The surface our binder covers includes the end of a short helix, a loop with an exposed proline and leucine, a nearby acidic loop and part of the C-terminal tail. It belongs to a BrnT family toxin from Pseudomonadota, and the binder is an antibody Fv. All the structures and binding effects here are computed rather than measured, so they may be mistaken.

Here is the target: MRIESDPEKESTNKRKHGLDFSFAALVFTDPLAVTVYDRHENGEDRWHTFGEVGGYLILVVHTYPDPKVDDWVRVIGLREATPHERKRYEEGSFD

And here is the starting antibody: VH: EVQLVQSGAEVKKPGESLKISCKGSGYTSIYDLDGWVRQMPGKGLEWMGIINPEFSIARYSPSFQGQVTISADKSISTAYLQWSSLKASDTAMYYCARSQTIRRPLEFWGQGTLVTVSS VL: DIQMTQSPSSLSASVGDRVTITCRASQSVSNGLNWYQQKPGKAPKLLIYAADRLESGVPSRFSGSGSGTDFTLTISSLQPEDFATYYCQQDSGRRLTFGQGTKVEVK

Predicted complex (target, then binder):
Amino acid sequence: MRIESDPEKESTNKRKHGLDFSFAALVFTDPLAVTVYDRHENGEDRWHTFGEVGGYLILVVHTYPDPKVDDWVRVIGLREATPHERKRYEEGSFD
Amino acid sequence: EVQLVQSGAEVKKPGESLKISCKGSGYTSIYDLDGWVRQMPGKGLEWMGIINPEFSIARYSPSFQGQVTISADKSISTAYLQWSSLKASDTAMYYCARSQTIRRPLEFWGQGTLVTVSS
Amino acid sequence: DIQMTQSPSSLSASVGDRVTITCRASQSVSNGLNWYQQKPGKAPKLLIYAADRLESGVPSRFSGSGSGTDFTLTISSLQPEDFATYYCQQDSGRRLTFGQGTKVEVK
Repeated sequence: MRIESDPEKESTNKRKHGLDFSFAALVFTDPLAVTVYDRHENGEDRWHTFGEVGGYLILVVHTYPDPKVDDWVRVIGLREATPHERKRYEEGSFD
Repeated sequence: EVQLVQSGAEVKKPGESLKISCKGSGYTSIYDLDGWVRQMPGKGLEWMGIINPEFSIARYSPSFQGQVTISADKSISTAYLQWSSLKASDTAMYYCARSQTIRRPLEFWGQGTLVTVSS
Repeated sequence: DIQMTQSPSSLSASVGDRVTITCRASQSVSNGLNWYQQKPGKAPKLLIYAADRLESGVPSRFSGSGSGTDFTLTISSLQPEDFATYYCQQDSGRRLTFGQGTKVEVK
């Protein structure tokens, strides 16, 4: 798996959320990680991936630099999921 | 090419324990997953659960939660499916499958292990 | 859980026929839809993943289409080795679920 990020966005995210982008790699190790489409912005599609790391549910905001390459992602944000998002994740039903 | 080799067929009585195995070539990354699929005689495919062997993170279908244990030994590239007390209704073919992509298609399949549980 | 419903449950066809099998999800699975072939006494084999991507080594007569809730597997010209049962399966990051299968039999 190939994970990319913008160093400036990584620095901004760490100040705002206290989380290092290195956690993104671990989010994708959750066997039940959930990826949902977010929106089209700045000429590219944004996705949300939710996965558990050490008992915490983490949201990765990312793009696919090449949509035909499934294991290549570019991380643009990373934060802990809200209680509402946790409930949806645990119910196993996103729509 | 990945080849998954499962342990041989089993004939058991109700109440007995059983652990079947699925061995493949070495795992390629920390994202590799092993899944288990049941096929009852003459029926379709049912997903039982999945494990990340690097971290031993197992997840189960609701129908199988508490009924079986999925485990792995990453040092020998082997996943396991285990019952503490078999029932006659556990008679089925059991397949393992491996995913090596984050989109988790069941890319590679073992040959199956037939489990027969009868008095 | 997301329910996957295949149509038809079985069909009879001749070599050379164009065969179409459909799969409907109870809620959107985006493009997280795979197709498998299973012959009697054999393990399933992955044919199509991500709705329309052909797995390596699978003949080009197989194709997949659709997104969201409605998906189709097409065999453009049925061959003798294509008589089998076909399953759809969703993997959109939720619990994996299979369709009930479609048996393709010789006419």

Numbering runs sequentially along each chain, with no antibody scheme. We compare each design with the best so far, which we call the reference.

We begin with heavy-chain R104M, in CDR-H3, where the arginine hydrogen-bonds to the backbone of target P31 and A33. This variant is predicted to bind far more weakly than the reference. It has no reliable pose to inspect, but methionine's side chain cannot donate hydrogen bonds, so an anchor is probably lost. We keep the arginine.

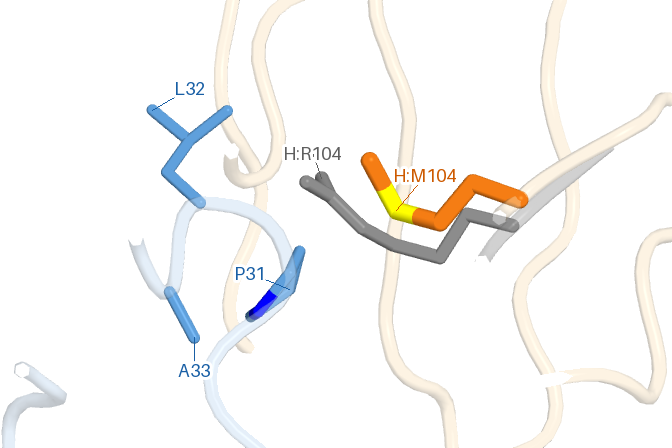
Heavy-chain R104M, laid onto the earlier pose near target P31, L32 and A33, with the old side chain gray, the new one orange and target residues blue. Dashes in these pictures mark polar contacts in a single prediction; the discussion ignores those that don't recur across predictions.

Next comes heavy-chain L33F, in CDR-H1, where the leucine rests against target P31. Given this substitution, we expect binding to surpass the reference. The phenylalanine reaches target T29 as well as P31, and heavy-chain R59 gains a salt bridge to target D30. A flat aromatic ring probably covers the proline and its surroundings more fully. This design becomes the reference.

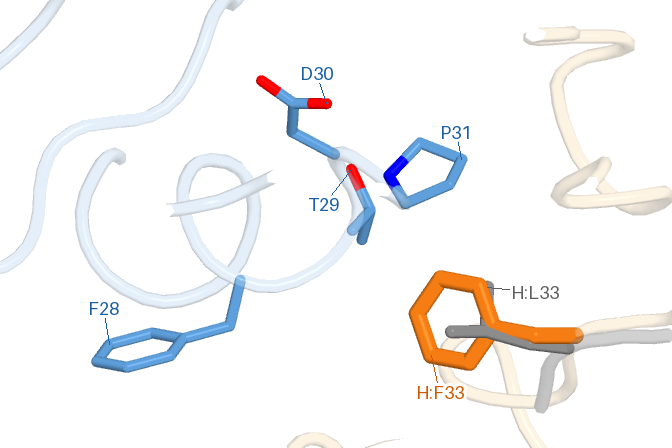
Heavy-chain L33F beside target F28, T29, D30 and P31.

Now take heavy-chain I102P, in CDR-H3, where the isoleucine lies against target M1 and F28. The predicted direction for binding is downward. Proline holds M1 but loses F28, and heavy-chain R104 lets go of target P31 and L32. The constrained backbone may be disturbing that nearby anchor, and the reference stays.

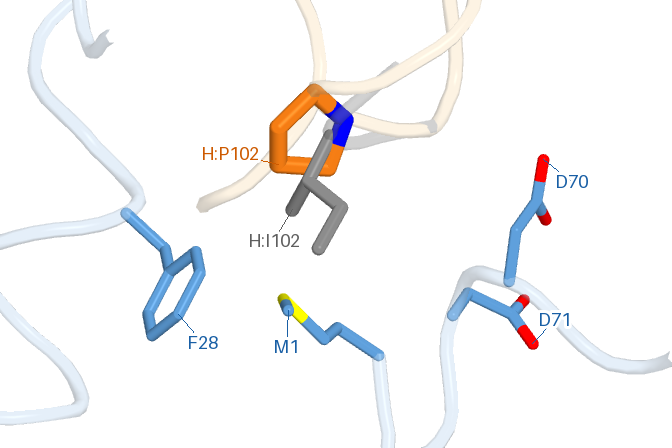
Heavy-chain I102P with target M1, F28, D70 and D71.

In CDR-L3 we pair light-chain S92G with G93S. The old serine grazes target V34 and T35, and the old glycine grazes V34. Swapped into the reference, the pair boosts predicted binding. Both positions still only brush the target, but light-chain S28 gains a hydrogen bond to target D95, and heavy-chain I102 a backbone hydrogen bond to target D71. Moving the flexible glycine may let the antibody settle differently. We carry both substitutions forward.

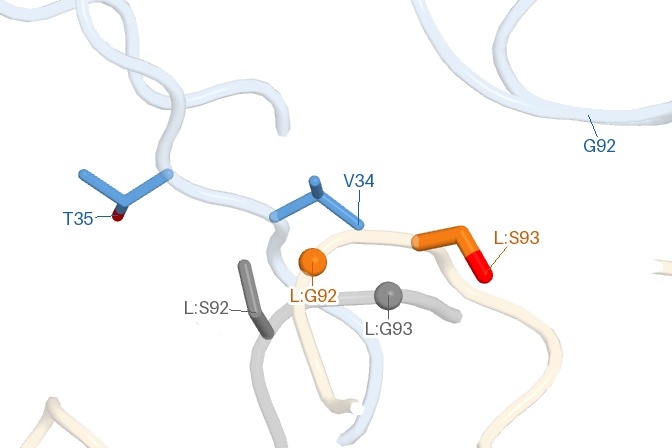
Light-chain S92G and G93S near target V34, T35 and G92.

The next design combines heavy-chain I102P with light-chain R94K and R95Y. The isoleucine touches target M1, F28 and D71. Light-chain R94 meets target L32 and Y89 and forms a salt bridge with E90, while R95 hydrogen-bonds to the E90 backbone. With these in place, the model suggests better binding.

The lysine preserves the salt bridge, the tyrosine settles against target L32, and the proline this time holds both M1 and F28. Heavy-chain R104 also pairs with target D70. Covering the exposed leucine with a ring may help, but we cannot divide the credit, especially as the proline was unfavorable alone in an earlier setting. All three enter the reference.

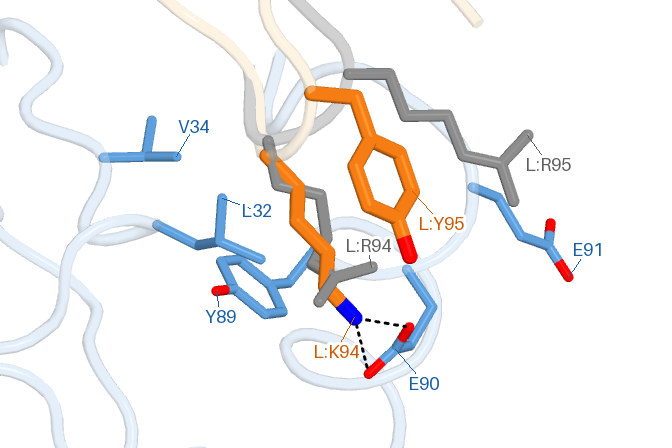
Light-chain R94K and R95Y with target L32, V34, Y89, E90 and E91.

Consider heavy-chain Y31N with light-chain S93P. The CDR-H1 tyrosine lies across target M1, F28 and T29, while the serine skims target V34 and G92. Computationally, this design compares very unfavorably with the reference. Asparagine hydrogen-bonds to the F28 backbone but gives up the ring's packing, and proline only skims V34. Uncovering that largely nonpolar patch is a likely cost, though the proline may also strain its loop.

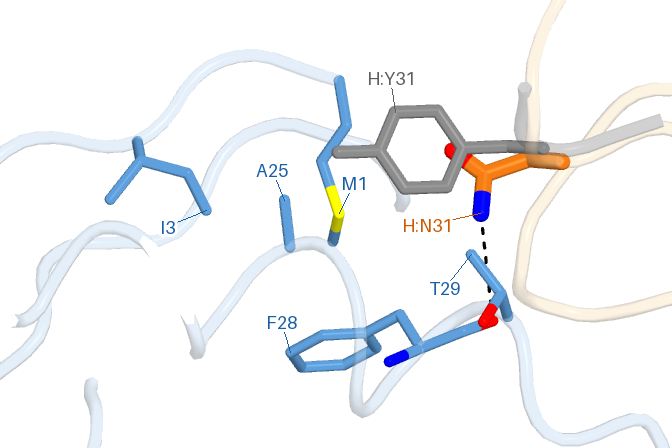
Heavy-chain Y31N beside target M1, I3, A25, F28 and T29.

Now we make heavy-chain I30V and Y31F, with light-chain S30R. The isoleucine touches target T29, and the tyrosine covers its M1 patch. The serine, in CDR-L1, contacts target V36 and hydrogen-bonds to the backbone of target Y37. Its predicted binding is much weaker than that of the reference. Valine keeps T29 and phenylalanine even adds target I3 and A25, but arginine loses the Y37 bond, and light-chain N31 leaves target W47. Crowding at the light-chain edge is one possibility, and the missing tyrosine hydroxyl is another.

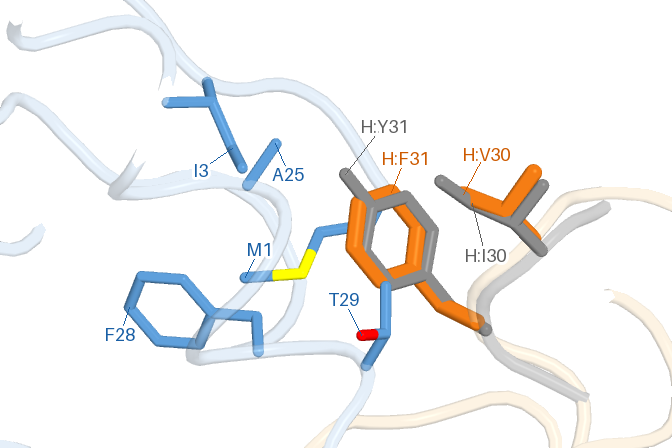
Heavy-chain I30V and Y31F with target M1, I3, A25, F28 and T29.

Another design takes heavy-chain I30Y and F33A, with light-chain S93D. The isoleucine meets target T29, the phenylalanine spans target T29, D30 and P31, and the serine is marginal. Given these substitutions, binding is expected to fall far short of the reference. No trustworthy pose emerges. Removing the ring over P31 is a plausible cause, but added bulk or a negative charge near an acidic surface could contribute.

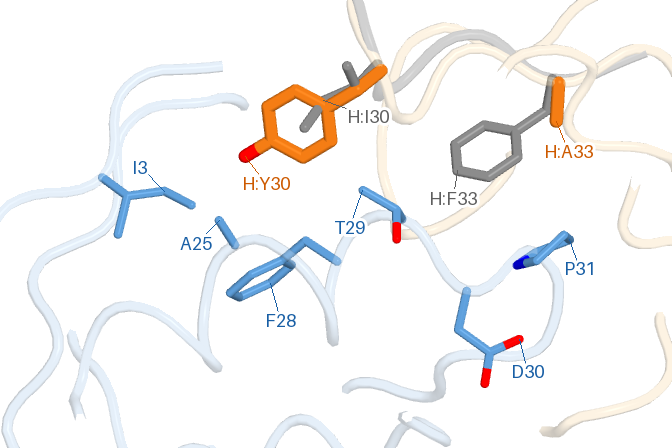
Heavy-chain I30Y and F33A, laid onto the earlier pose near target F28, T29, D30 and P31.

With heavy-chain P102Y, we replace the proline that contacts target M1 and F28. Predicted binding moves in no clear direction. Tyrosine keeps both contacts and hydrogen-bonds to target Y64. Heavy-chain R103 and R104, however, leave target D70 and make contacts around target P31 to T35. The gains and losses seem to cancel, and we retain the proline.

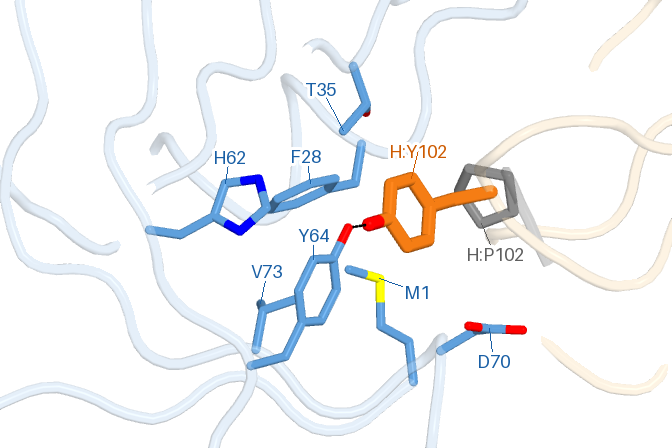
Heavy-chain P102Y among target M1, F28, Y64 and D70.

Next, heavy-chain Y31F comes with light-chain K94E. The tyrosine covers target M1, F28 and T29, and the lysine touches target L32 and Y89 while pairing with E90. Swapping these in severely impairs predicted binding. The model finds no dependable pose. A glutamate facing target E90 would turn attraction into repulsion, although we cannot separate that from the loss of the hydroxyl.

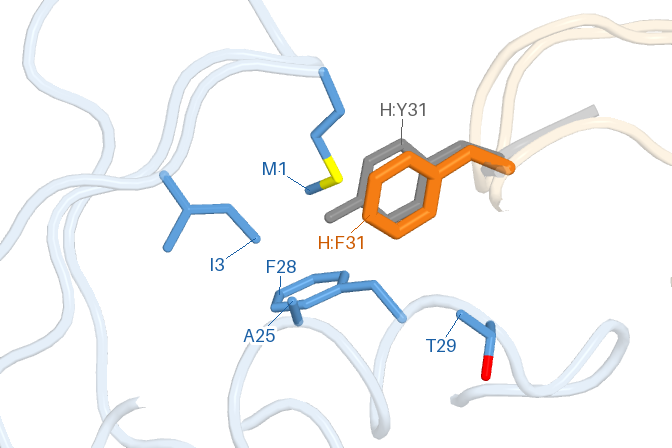
Heavy-chain Y31F near target M1, A25, F28 and T29.

Heavy-chain F33W enlarges the ring that sits over target T29, D30 and P31. With tryptophan in place, the model suggests far worse binding. The indole still contacts D30 and P31 and hydrogen-bonds to the T29 backbone, and new salt bridges appear elsewhere, while light-chain S28 loses target D95. These contacts do not explain so large a drop, but the ring may simply be too big.

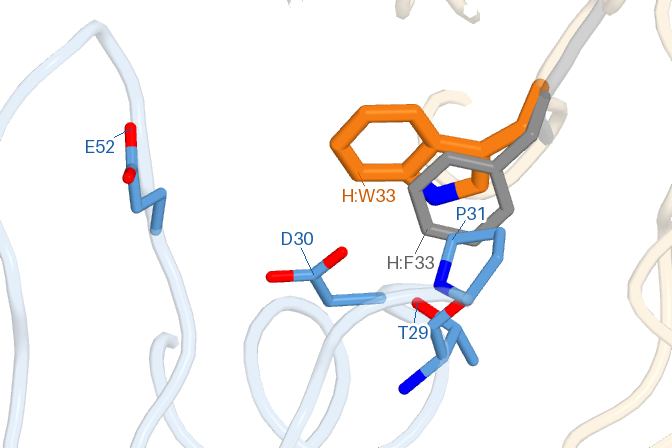
Heavy-chain F33W with target T29, D30, P31 and E52, the old binder laid onto the new pose.

Now we add hydroxyls with heavy-chain F33Y and F55Y. The first ring spans target T29 to P31, and the second, in CDR-H2, touches T29. Computationally, the pair compares very poorly with the reference. Heavy-chain Y55 keeps its contact. Heavy-chain Y33 hydrogen-bonds to the target F28 backbone but retains only P31 for packing, and heavy-chain P102 loses F28. Accommodating a hydroxyl may displace the ring, though neither substitution is tested alone.

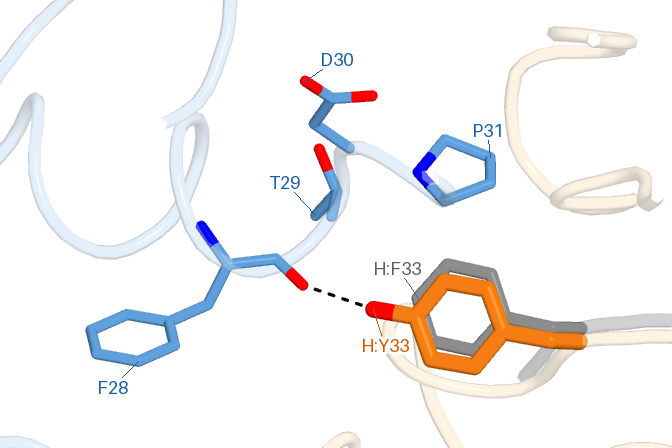
Heavy-chain F33Y beside target F28, T29, D30 and P31.

Take heavy-chain Y31I and N52A together. The tyrosine covers its usual patch, and the CDR-H2 asparagine touches target P31 and hydrogen-bonds to the backbone of target T29. This variant is predicted to show much weaker binding than the reference. Isoleucine reaches only target M1, alanine keeps only P31, and the pose shifts, pulling light-chain S30 off target V36 and Y37. Weakening two holds around T29 probably lets the antibody slide.

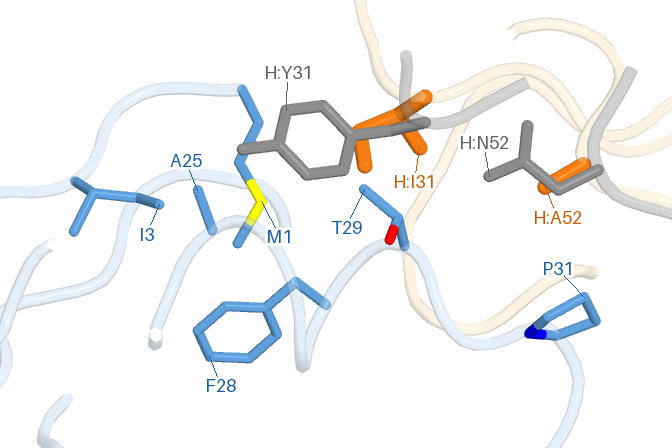
Heavy-chain Y31I and N52A with target M1, F28, T29 and P31.

On the other chain we try light-chain N31I and S93G. The asparagine rests on target W47, and the serine brushes target V34 and G92. Given this pair, we expect binding to fall short of the reference. The contacts are essentially unchanged, so they offer no explanation. Adjacent glycines might leave CDR-L3 too flexible, but that is a guess.

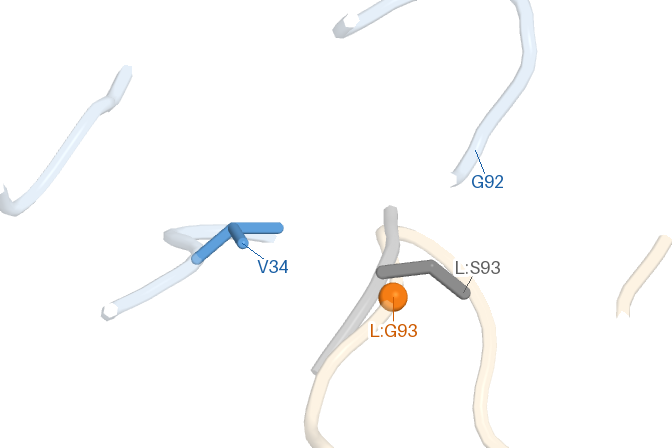
Light-chain S93G near target V34 and G92.

Here we combine heavy-chain F33A and R103L with light-chain K94R. The phenylalanine covers target T29 to P31, the arginine meets target Y64 and D70, and the lysine holds target L32, Y89 and E90. The predicted direction is downward. Alanine hardly reaches P31, and light-chain R94 keeps only Y89. Leucine finds nonpolar company at target M1, F28 and T35, which apparently does not make up for the losses.

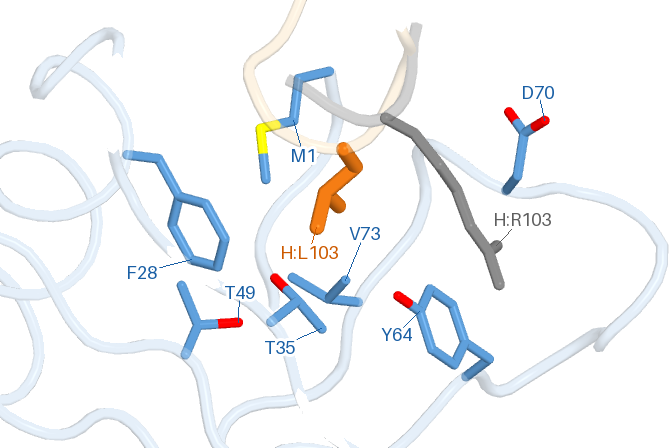
Heavy-chain R103L among target M1, F28, T35, Y64 and D70.

Next are heavy-chain T101S and light-chain K94L. The threonine only grazes target D70 and D71, whereas the lysine has its salt bridge to target E90. Swapped in, these sharply reduce predicted binding. Serine still grazes D70, but leucine moves to target V34, G92, S93 and F94, and light-chain Y49 loses its hydrogen bond to target D70. The missing charge pair is the likelier cause, without being isolated.

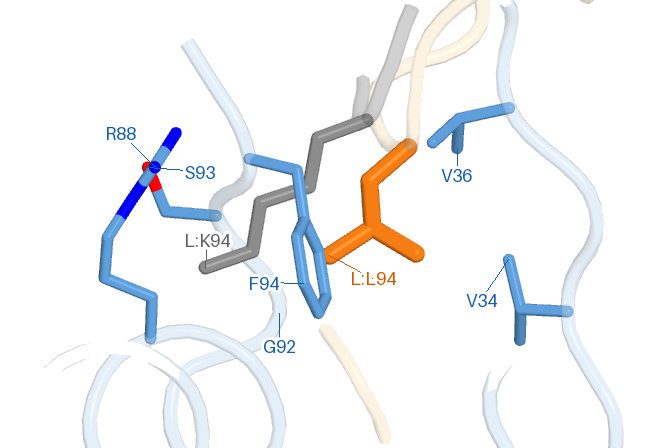
Light-chain K94L with target V34, G92, S93 and F94, the old binder laid onto the new pose.

Light-chain S28R changes a CDR-L1 serine that touches D95, at the very end of the target. With it in place, the model suggests about the same binding. Despite the opposite charges, arginine finds no lasting partner. The tail is probably too exposed or mobile to matter much here, and we keep the serine.

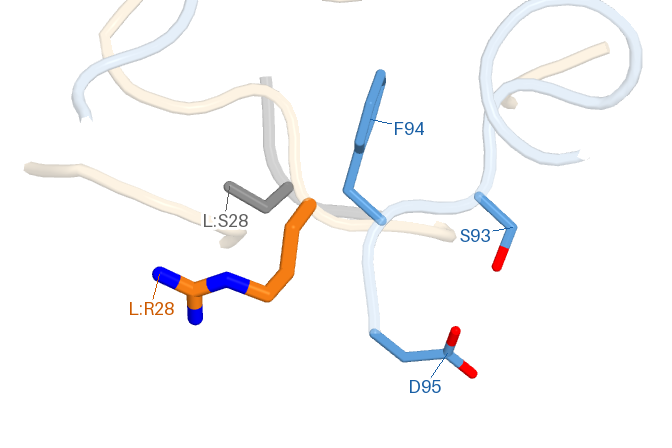
Light-chain S28R near target S93, F94 and D95.

Now heavy-chain Y31L alone replaces the ring over target M1, F28 and T29. Computationally, it compares very unfavorably with the reference. Leucine touches all of these and adds target D71, yet heavy-chain P102 loses target M1, and heavy-chain R103 and light-chain Y49 lose contacts with target D70. Being hydrophobic seems insufficient, and tyrosine's particular shape and chemistry may help seat the neighboring loops.

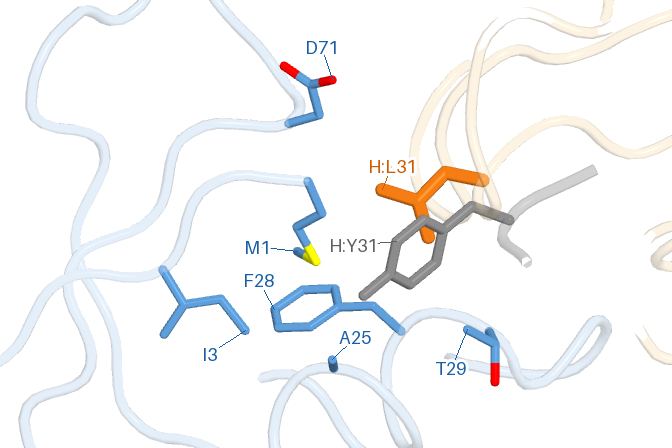
Heavy-chain Y31L with target M1, F28, T29 and D71.

The best design, then, carries heavy-chain L33F and I102P, with light-chain S92G, G93S, R94K and R95Y. It is predicted to bind far better than the starting antibody, and its modelled interface is confident.

Here is its sequence: VH: EVQLVQSGAEVKKPGESLKISCKGSGYTSIYDFDGWVRQMPGKGLEWMGIINPEFSIARYSPSFQGQVTISADKSISTAYLQWSSLKASDTAMYYCARSQTPRRPLEFWGQGTLVTVSS VL: DIQMTQSPSSLSASVGDRVTITCRASQSVSNGLNWYQQKPGKAPKLLIYAADRLESGVPSRFSGSGSGTDFTLTISSLQPEDFATYYCQQDGSKYLTFGQGTKVEVK

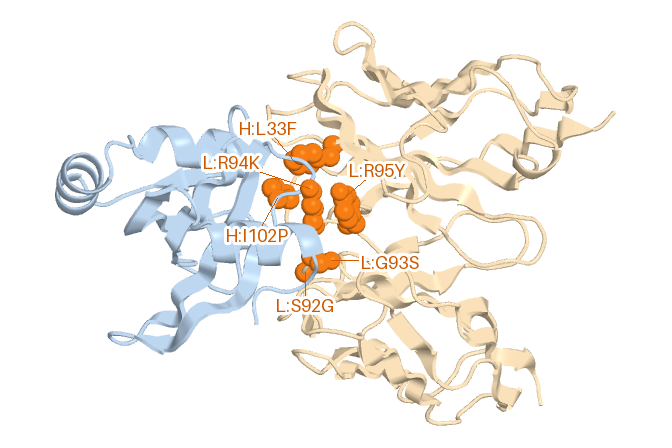
The final complex, with the target pale blue, the binder pale orange and side chains that differ from the start as orange spheres.

So what does this target want? The predictions favor aromatic cover over target F28 to L32. Phenylalanine suits heavy-chain position 33, doing better than leucine or tryptophan. Tyrosine suits heavy-chain position 31, since every design that replaces it fares far worse, although only leucine is tested alone. Heavy-chain N52 adds a backbone hydrogen bond to target T29, and light-chain Y95 covers target L32.

Around that core, the predictions favor positive side chains facing the target's acids, with heavy-chain R104 near D70 and light-chain K94 at E90. They also lean toward keeping light-chain S30 by the target Y37 backbone and light-chain G92 and S93 together, on evidence from combined substitutions. There is more freedom at light-chain position 28, and at heavy-chain position 102, where proline and tyrosine come out alike.

The predictions argue against shrinking or enlarging the central rings and against removing or reversing those positive charges. An added hydrogen bond or salt bridge is not enough reason to accept a substitution, because here it often accompanies weaker predicted binding.